# Tuning a helical minibinder against a Shewanella EAL domain protein

The target is an EAL domain protein from Shewanella, possibly just one domain of it: MIALNTAEIDIHHDICESWQEMVNLVSEISRIPATLVMRTYPREIEVFIASNTPNNPYKAKDRERLGIGLYCEAVITGKKELIVNDATQDPNWDTNPDLKLGLIAYLGLPICWPNGDIFGTICMLDSQPTQFDNPTKQLLTRFKLNIEADLNHAYQQALLAEKSDHLSENLQSGNHNSETVRPITHRRSV

The starting design is a 66-residue minibinder: MSRQDRLEVRAILHVYRHRMKYVKGAKDPVTKEELKQDLRDVMAELAEVFKEHKKIDAAKRAAEAQ

Backbone model:
């Protein structure tokens, strides 16, 4: 049986540059200092893209352990939008770890692979209480959908590569097919 | 052109270019035409998003000037 490990699919550099432009534009248009694309792995979450703004305390490639109550954990678990206008006034969020960075306002949307696996989130954070208006939410939704189109393309490429490797393994073995779960993304170094 | 107008143009062009790559990659003519229609719809949606954003910003500035 062939299965893709979506956590190991690489996102090409030119696609990452496109996503970088999206998060920069969202922050600049909305005047909200932090816009992020987060990528989840089995036990961690990574800042995959961080907006280039002077008041964004998040840095690309930073990782954090899952299970500690991050805003993005609720988005990836529920696979739905989360809005927190002021975490200091919300008992569900007034002790979450992002408060250590001073981030009290959050808008996040889930990003999914075409097979339904969670990729991560696109989100905005602010150190001030924030009312996220409808056009800001619509703009972030549009960029989420653009990212999901890119993930569909990457997923189809990985699926074709896995089928090619599976056929090669079957021809070389000349015997019983073995079920192997093997991430194809190793064709590109991380 | 204002800074905000330049940012909106950049966002519109970014989305257009992004969606055009998938239009150009589609080989089936029916699929390609569906993707072109989706592109037109998305451009109209973005125009409405930015129009509403400008109304909200204008109202905020008017209230702050009071």
């Amino acid at each position: 049986m062939i299965a893709l490990n979506t956590a190991e699919i690489d996102i090409h550099h030119d696609i990452c540059e496109s996503w970088q432009e999206m998060v920069n534009l969202v922050s600049e248009i909305s005047r909200i200092p932090a816009t992020l694309v987060m990528r989840t792995y089995p036990r961690e979450i990574e800042v995959f893209i961080a907006s280039n703004t002077p008041n964004n305390p998040y840095k690309a490639k930073d990782r954090e352990r899952l299970g500690i109550g991050l805003y993005c954990e609720a988005v990836i678990t529920g696979k739905k939008e989360l809005i927190v206008n002021d975490a200091t006034q919300d008992p569900n969020w007034d002790t979450n770890p992002d408060l250590k960075l001073g981030l009290i306002a959050y808008l996040g949307l889930p990003i999914c692979w075409p097979n339904g696996d969670i990729f991560g989130t696109i989100c905005m954070l602010d150190s001030q209480p924030t009312q996220f208006d409808n056009p800001t939410k619509q703009l972030l939704t549009r960029f989420k959908l653009n990212i999901e189109a890119d993930l569909n393309h990457a997923y189809q490429q990985a699926l074709l590569a896995e089928k090619s490797d599976h056929l090669s393994e079957n021809l070389q073995s000349g015997n019983h097919n073995s079920e192997t779960v093997r991430p194809i993304t190793h064709r590109r170094s991380v | 052109m204002s800074r905000q107008d330049r940012l909106e143009v950049r966002a519109i062009l970014h989305v257009y270019r992004h969606r055009m790559k998938y239009v150009k990659g589609a080989k089936d003519p029916v699929t390609k035409e569906e993707l072109k229609q989706d592109l037109r719809d998305v451009m109209a949606e973005l125009a409405e998003v930015f129009k509403e954003h400008k109304k909200i910003d204008a109202a905020k500035r008017a209230a702050e000037a009071q």

The site is mostly helical. Target residues L25, I29, P135, L139 and F143 offer a hydrophobic surface, accompanied by acidic E21, E28, D133 and D150, basic R31 and R142, and polar S18 and N146. The binder lays two helices across it.

All structures and binding outcomes here are computed predictions, with no experiments behind them. Each step mutates binder residues in the current lead, meaning the best design so far.

## Step 1: V42→Y

Q: V42, on the binder's second helix, rests against target R142. What does a much larger tyrosine do there?

A: It is predicted to improve binding, and the variant becomes the current lead. Y42 keeps the contact with target R142, hydrogen-bonds to its backbone and reaches target N146. The ring probably spans a gap that valine cannot, while bringing a hydroxyl to a polar partner.

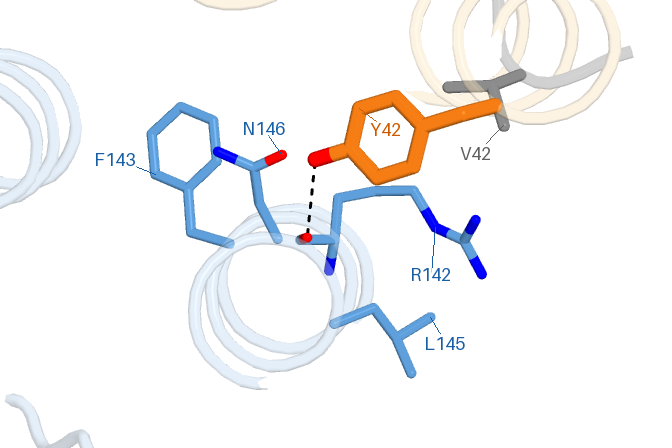
V42→Y near target R142 and N146, with the old side chain gray, the new one orange and target residues blue. Dashes in these pictures mark polar contacts in a single prediction; the text counts only contacts that most of the models share.

## Step 2: E8→F/K60→R

Q: E8 on the first helix has no stable target partner, while K60 on the second forms a salt bridge with target D133. How do phenylalanine and arginine compare?

A: The pair scores below the current lead. F8 settles against target I29, P135 and L139, but R60 loses the bridge and the binder shifts. The added hydrophobic contact may not repay the lost polar ones.

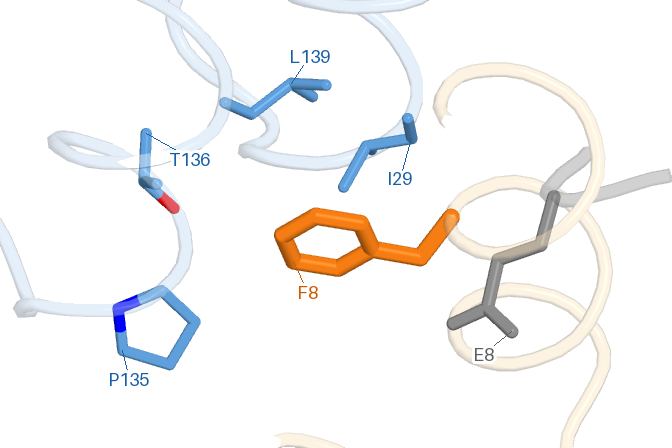
E8→F beside target I29, P135 and L139.

## Step 3: R10→E/Y42→T

Q: R10 on the first helix pairs with target E21 and leans on L25, while Y42 holds target R142 and N146. What follows from glutamate and threonine?

A: This is expected to be a much weaker binder. No reliable bound arrangement emerges. Plausibly, glutamate is repelled by the acidic patch while threonine lacks tyrosine's reach.

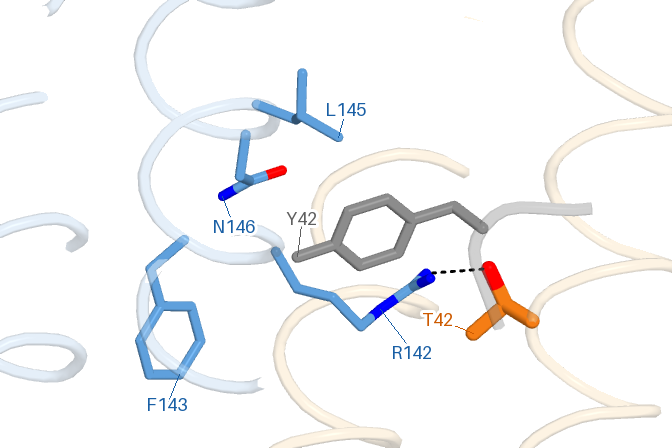
Y42→T with target R142 and N146.

## Step 4: H18→N/V49→M

Q: On the first helix, H18 hydrogen-bonds to target S18 and D150. On the second, V49 sits against target Q138, L139 and R142. What if they become asparagine and methionine?

A: The variant scores far below the current lead. N18 keeps the bond to target S18 but loses D150, and M49 no longer meets target R142. Asparagine may be too short to link both partners, though either mutation could be responsible.

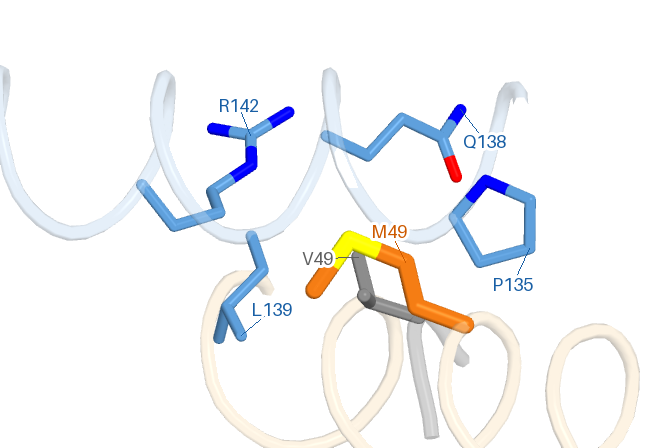
V49→M among target Q138, L139 and R142.

## Step 5: V15→A/I56→Q

Q: V15 on the first helix grazes target F143 and N146, and I56 on the second rests on target P135. How do alanine and glutamine fare?

A: Together they are predicted to be very harmful. A15 has no lasting contact, Q56 still meets target P135, and binder R3 loses its bond to the backbone of target E28. Reduced hydrophobic bulk may matter, but the contacts hardly explain so large a drop.

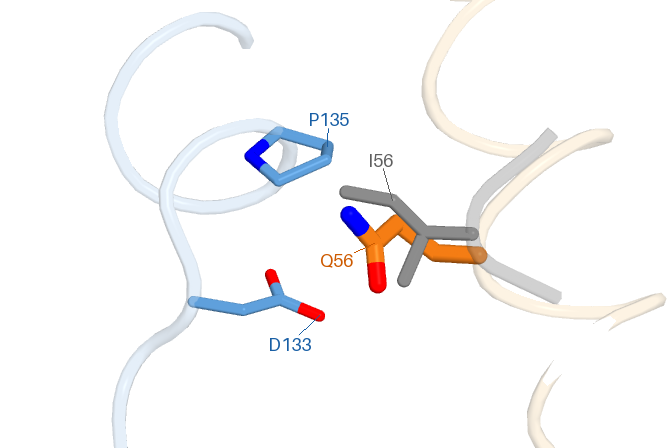
I56→Q near target D133 and P135.

## Step 6: H18→N/Y22→N

Q: H18 and Y22, a helical turn apart, both hydrogen-bond to target D150 and touch target S18 and H153, respectively. What happens with asparagine at both?

A: The change is predicted to impair binding severely. Neither asparagine holds onto the target, and the binder sits differently. The two rings probably anchor this end of the helix.

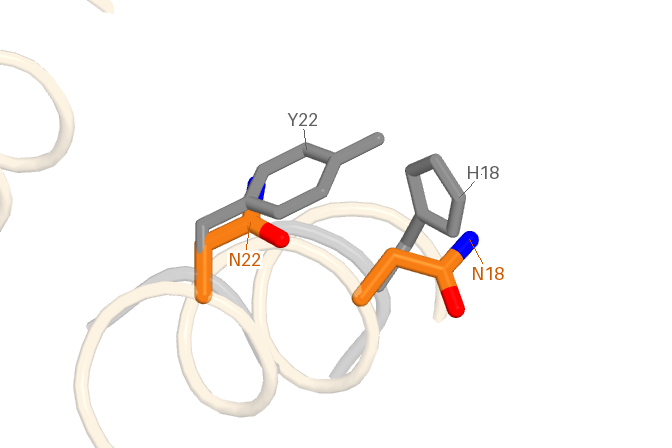
H18→N/Y22→N, with the old binder overlaid on the new pose.

## Step 7: R10→E/I56→V

Q: R10 forms a salt bridge with target E21, and I56 touches target P135. What comes of reversing the charge and trimming the isoleucine?

A: The result is expected to be a weaker binder. V56 retains its contact, but E10 loses the bridge and only brushes target L25. An acid probably suits the neighborhood of target E21 and E28 poorly, consistent with step 3.

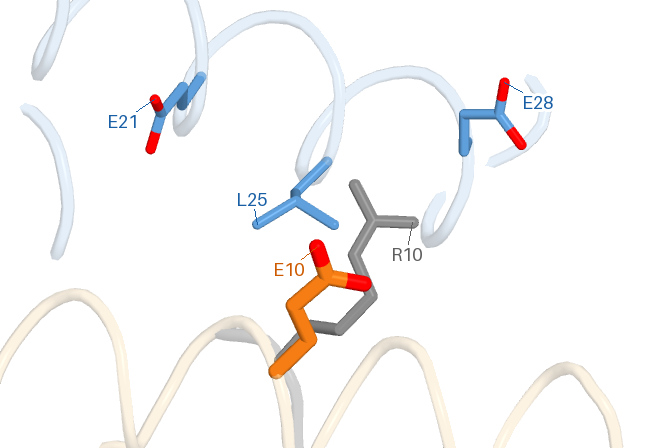
R10→E beside target E21, L25 and E28.

## Step 8: V15→T

Q: V15 lies just within reach of target F143 and N146. Does threonine, similar in shape but polar, make a difference?

A: It scores below the current lead. T15 keeps only a faint contact with target N146. A hydroxyl may be less comfortable than a methyl group beside the target's phenylalanine.

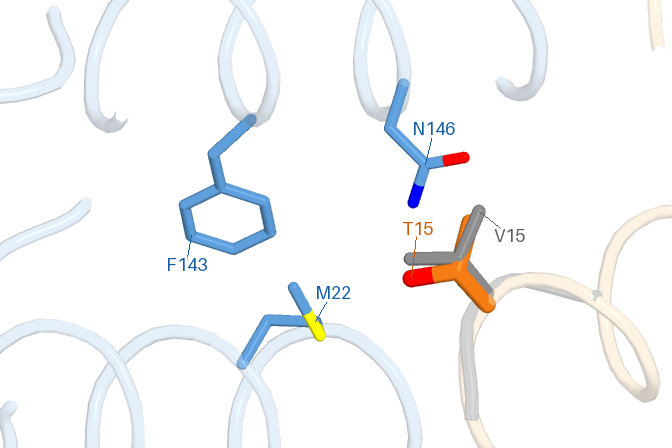
V15→T near target M22, F143 and N146.

## Step 9: L46→E

Q: L46 on the second helix lies against target R142. What does a negative charge do beside that arginine?

A: It is predicted to be very harmful, and the binder can no longer be placed with confidence. Leucine probably covers the arginine's hydrocarbon stem, where burying a charge could cost more than a salt bridge would return.

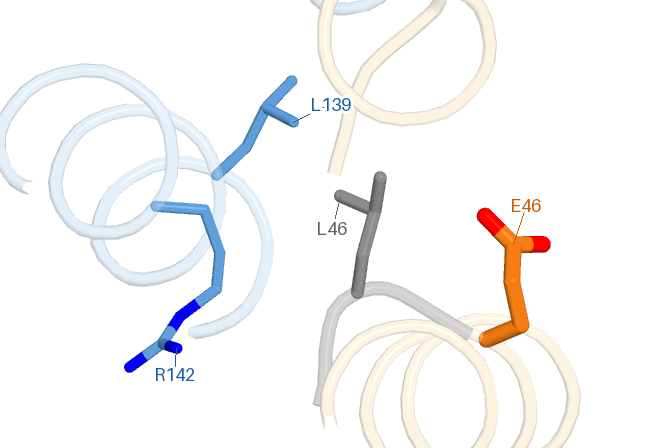
L46→E overlaid on the earlier pose, with target L139 and R142.

## Step 10: E8→F/I56→V

Q: E8 lacks a steady partner, and I56 leans on target P135. How does phenylalanine do when paired with valine?

A: The combination is predicted to impair binding. F8 again reaches target I29, P135 and L139, but V56 loses its contact and Y42 slips off target N146. As in step 2, binder H14 loses its bond to the backbone of target S18, hinting that the bulky ring disturbs the fit elsewhere.

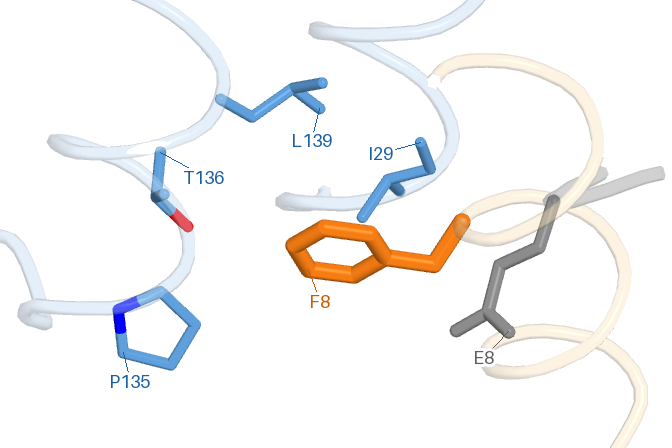
E8→F with target I29, P135, T136 and L139.

## Step 11: R19→M/I56→L

Q: R19 on the first helix hydrogen-bonds to target N146, while I56 meets target P135. What do methionine and leucine bring?

A: This variant is expected to be a weaker binder. L56 touches target D133 as well as P135, but M19 only skims target N146. The missing hydrogen bond is a plausible cause.

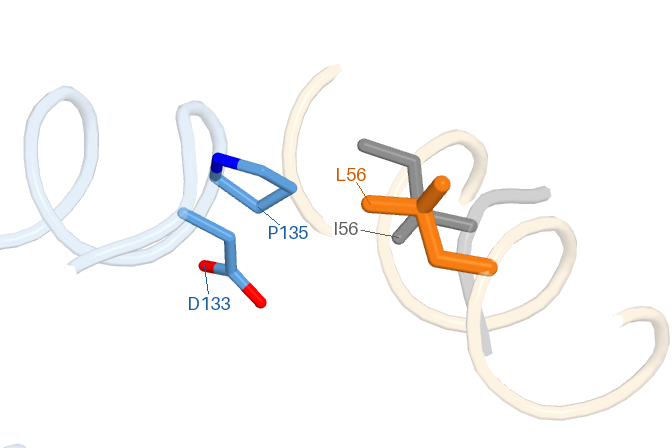
I56→L beside target D133 and P135.

## Step 12: Y42→T/D57→N

Q: Y42 engages target R142 and N146, whereas D57, further along the same helix, has no regular partner. What if they become threonine and asparagine?

A: The pair scores below the current lead. Neither new residue keeps in contact with the target. Losing tyrosine's packing and backbone bond is the likelier explanation.

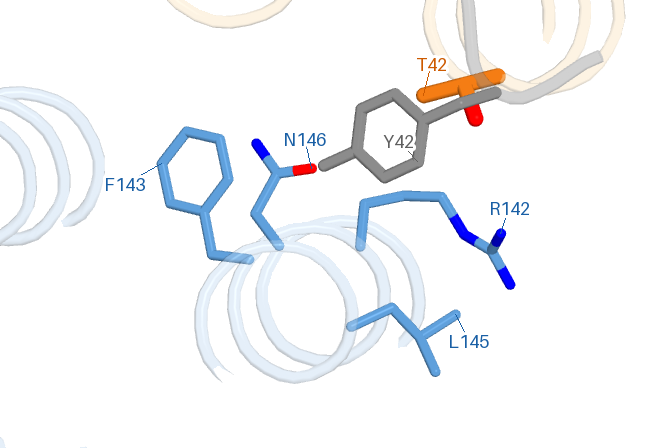
Y42→T near target R142, L145 and N146.

## Step 13: V15→T/R19→M

Q: V15 lightly touches target F143 and N146, and R19 bonds to that same N146. How do threonine and methionine behave together?

A: They are predicted to impair binding sharply, leaving no trustworthy model of the complex. The drop exceeds those in steps 8 and 11, so these neighbors may jointly support one patch.

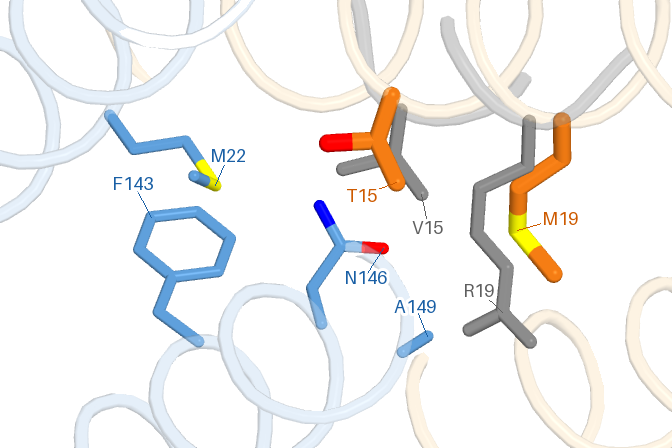
V15→T/R19→M overlaid on the earlier pose, with target F143 and N146.

## Step 14: Y22→H

Q: Y22 hydrogen-bonds to target D150 and lies against both it and target H153. What does a smaller ring do?

A: Histidine is predicted to be harmful. It keeps the hydrogen bond and touches target H153 and V190, but no longer packs against target D150. Tyrosine's broader surface seems to count alongside its hydroxyl.

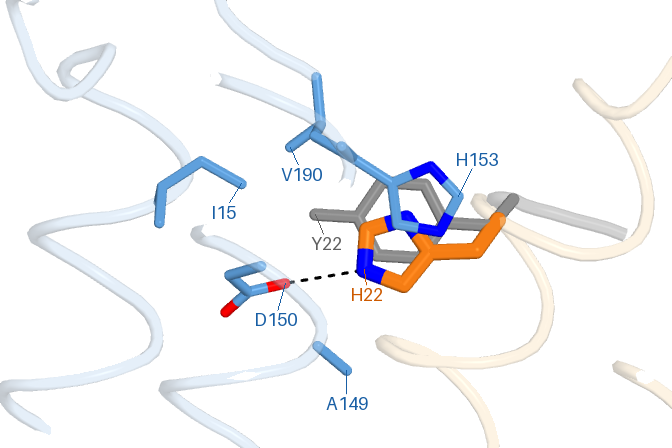
Y22→H among target D150, H153 and V190.

## Step 15: L7→F/L46→Y

Q: L7 on the first helix nestles against target E28 and I29, and L46 against target R142. What happens when both turn aromatic?

A: The design scores far below the current lead, with no dependable placement on the target. One or both rings may crowd spaces that suit leucine.

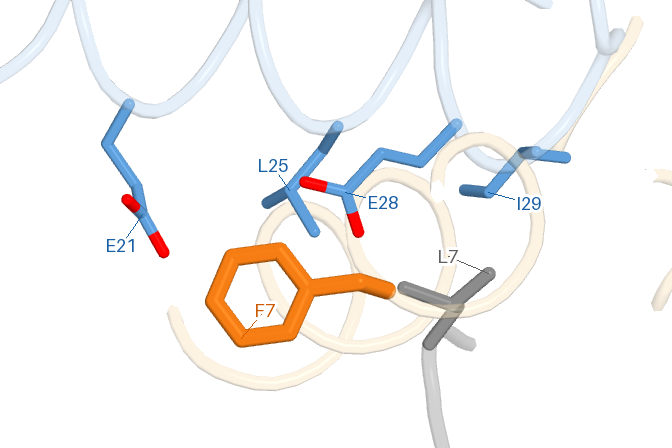
L7→F overlaid on the earlier pose, with target L25, E28 and I29.

## Step 16: Y42→V/K54→M

Q: Y42 contacts target R142 and N146, while K54 on the same helix has no steady partner. How does the original valine fare alongside methionine?

A: This is expected to be a much weaker binder. V42 only grazes target R142, M54 finds no partner, and binder K60 loses its bridge to target D133. Undoing step 1 probably hurts, though M54 may contribute.

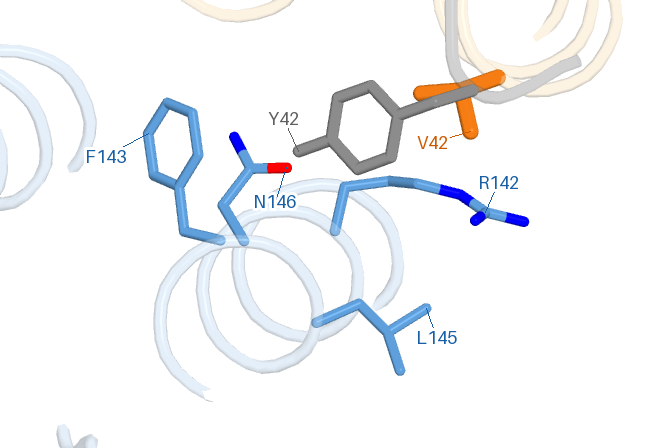
Y42→V beside target R142 and N146.

## Step 17: Q4→Y/E48→V

Q: Q4 on the first helix hydrogen-bonds to the backbone of target I29, and E48 on the second has no lasting target contact. What do tyrosine and valine change?

A: The pair is predicted to be helpful and is carried forward. Y4 trades the hydrogen bond for packing against target I29, while V48 stays unengaged. Binder H53 now meets target L139, and binder D57 and R61 reach target R31, the former through a salt bridge. This end may seat more snugly, but neither mutation can be credited alone.

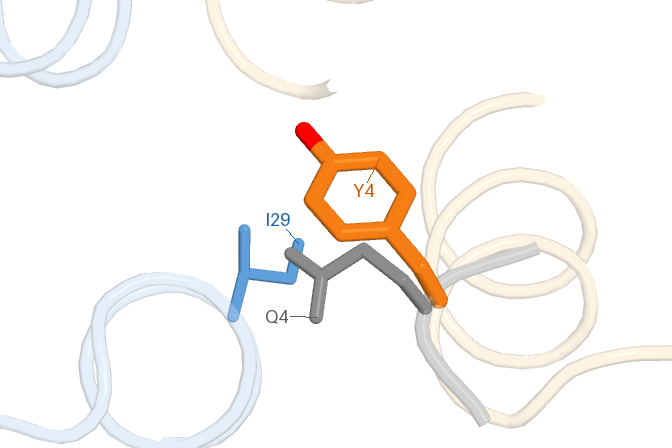
Q4→Y next to target I29.

## The final design: Q4→Y/V42→Y/E48→V

The best design combines steps 1 and 17 and is expected to be a much stronger binder than the start: MSRYDRLEVRAILHVYRHRMKYVKGAKDPVTKEELKQDLRDYMAELAVVFKEHKKIDAAKRAAEAQ

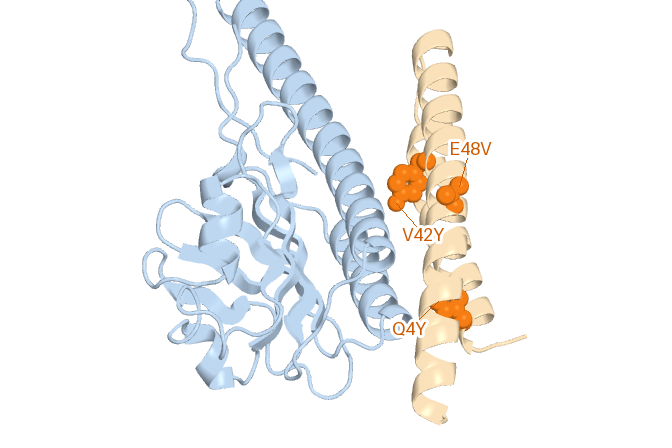
The final complex, with the target pale blue, the binder pale orange and Q4→Y/V42→Y/E48→V as orange spheres.

## What this target wants

The predictions favor side chains that both pack and hydrogen-bond along the target's R142 to H153 stretch. Binder Y42 is the clearest case, followed by Y22. Paired mutations also support H18 beside target D150 and R19 beside target N146.

They favor aliphatic residues at binder L7, V15, L46, V49 and I56, and a positive R10 facing target E21 and E28, although among these only V15 is tested alone. Y4 beside target I29 is favored in combination with V48.

The predictions argue against acids at binder positions 10 and 46, smaller side chains at 18, 22 and 42, and aromatics at 7 and 46 together. Both variants with F8 also fall short, a reminder that a new hydrophobic contact can come with losses elsewhere in the interface.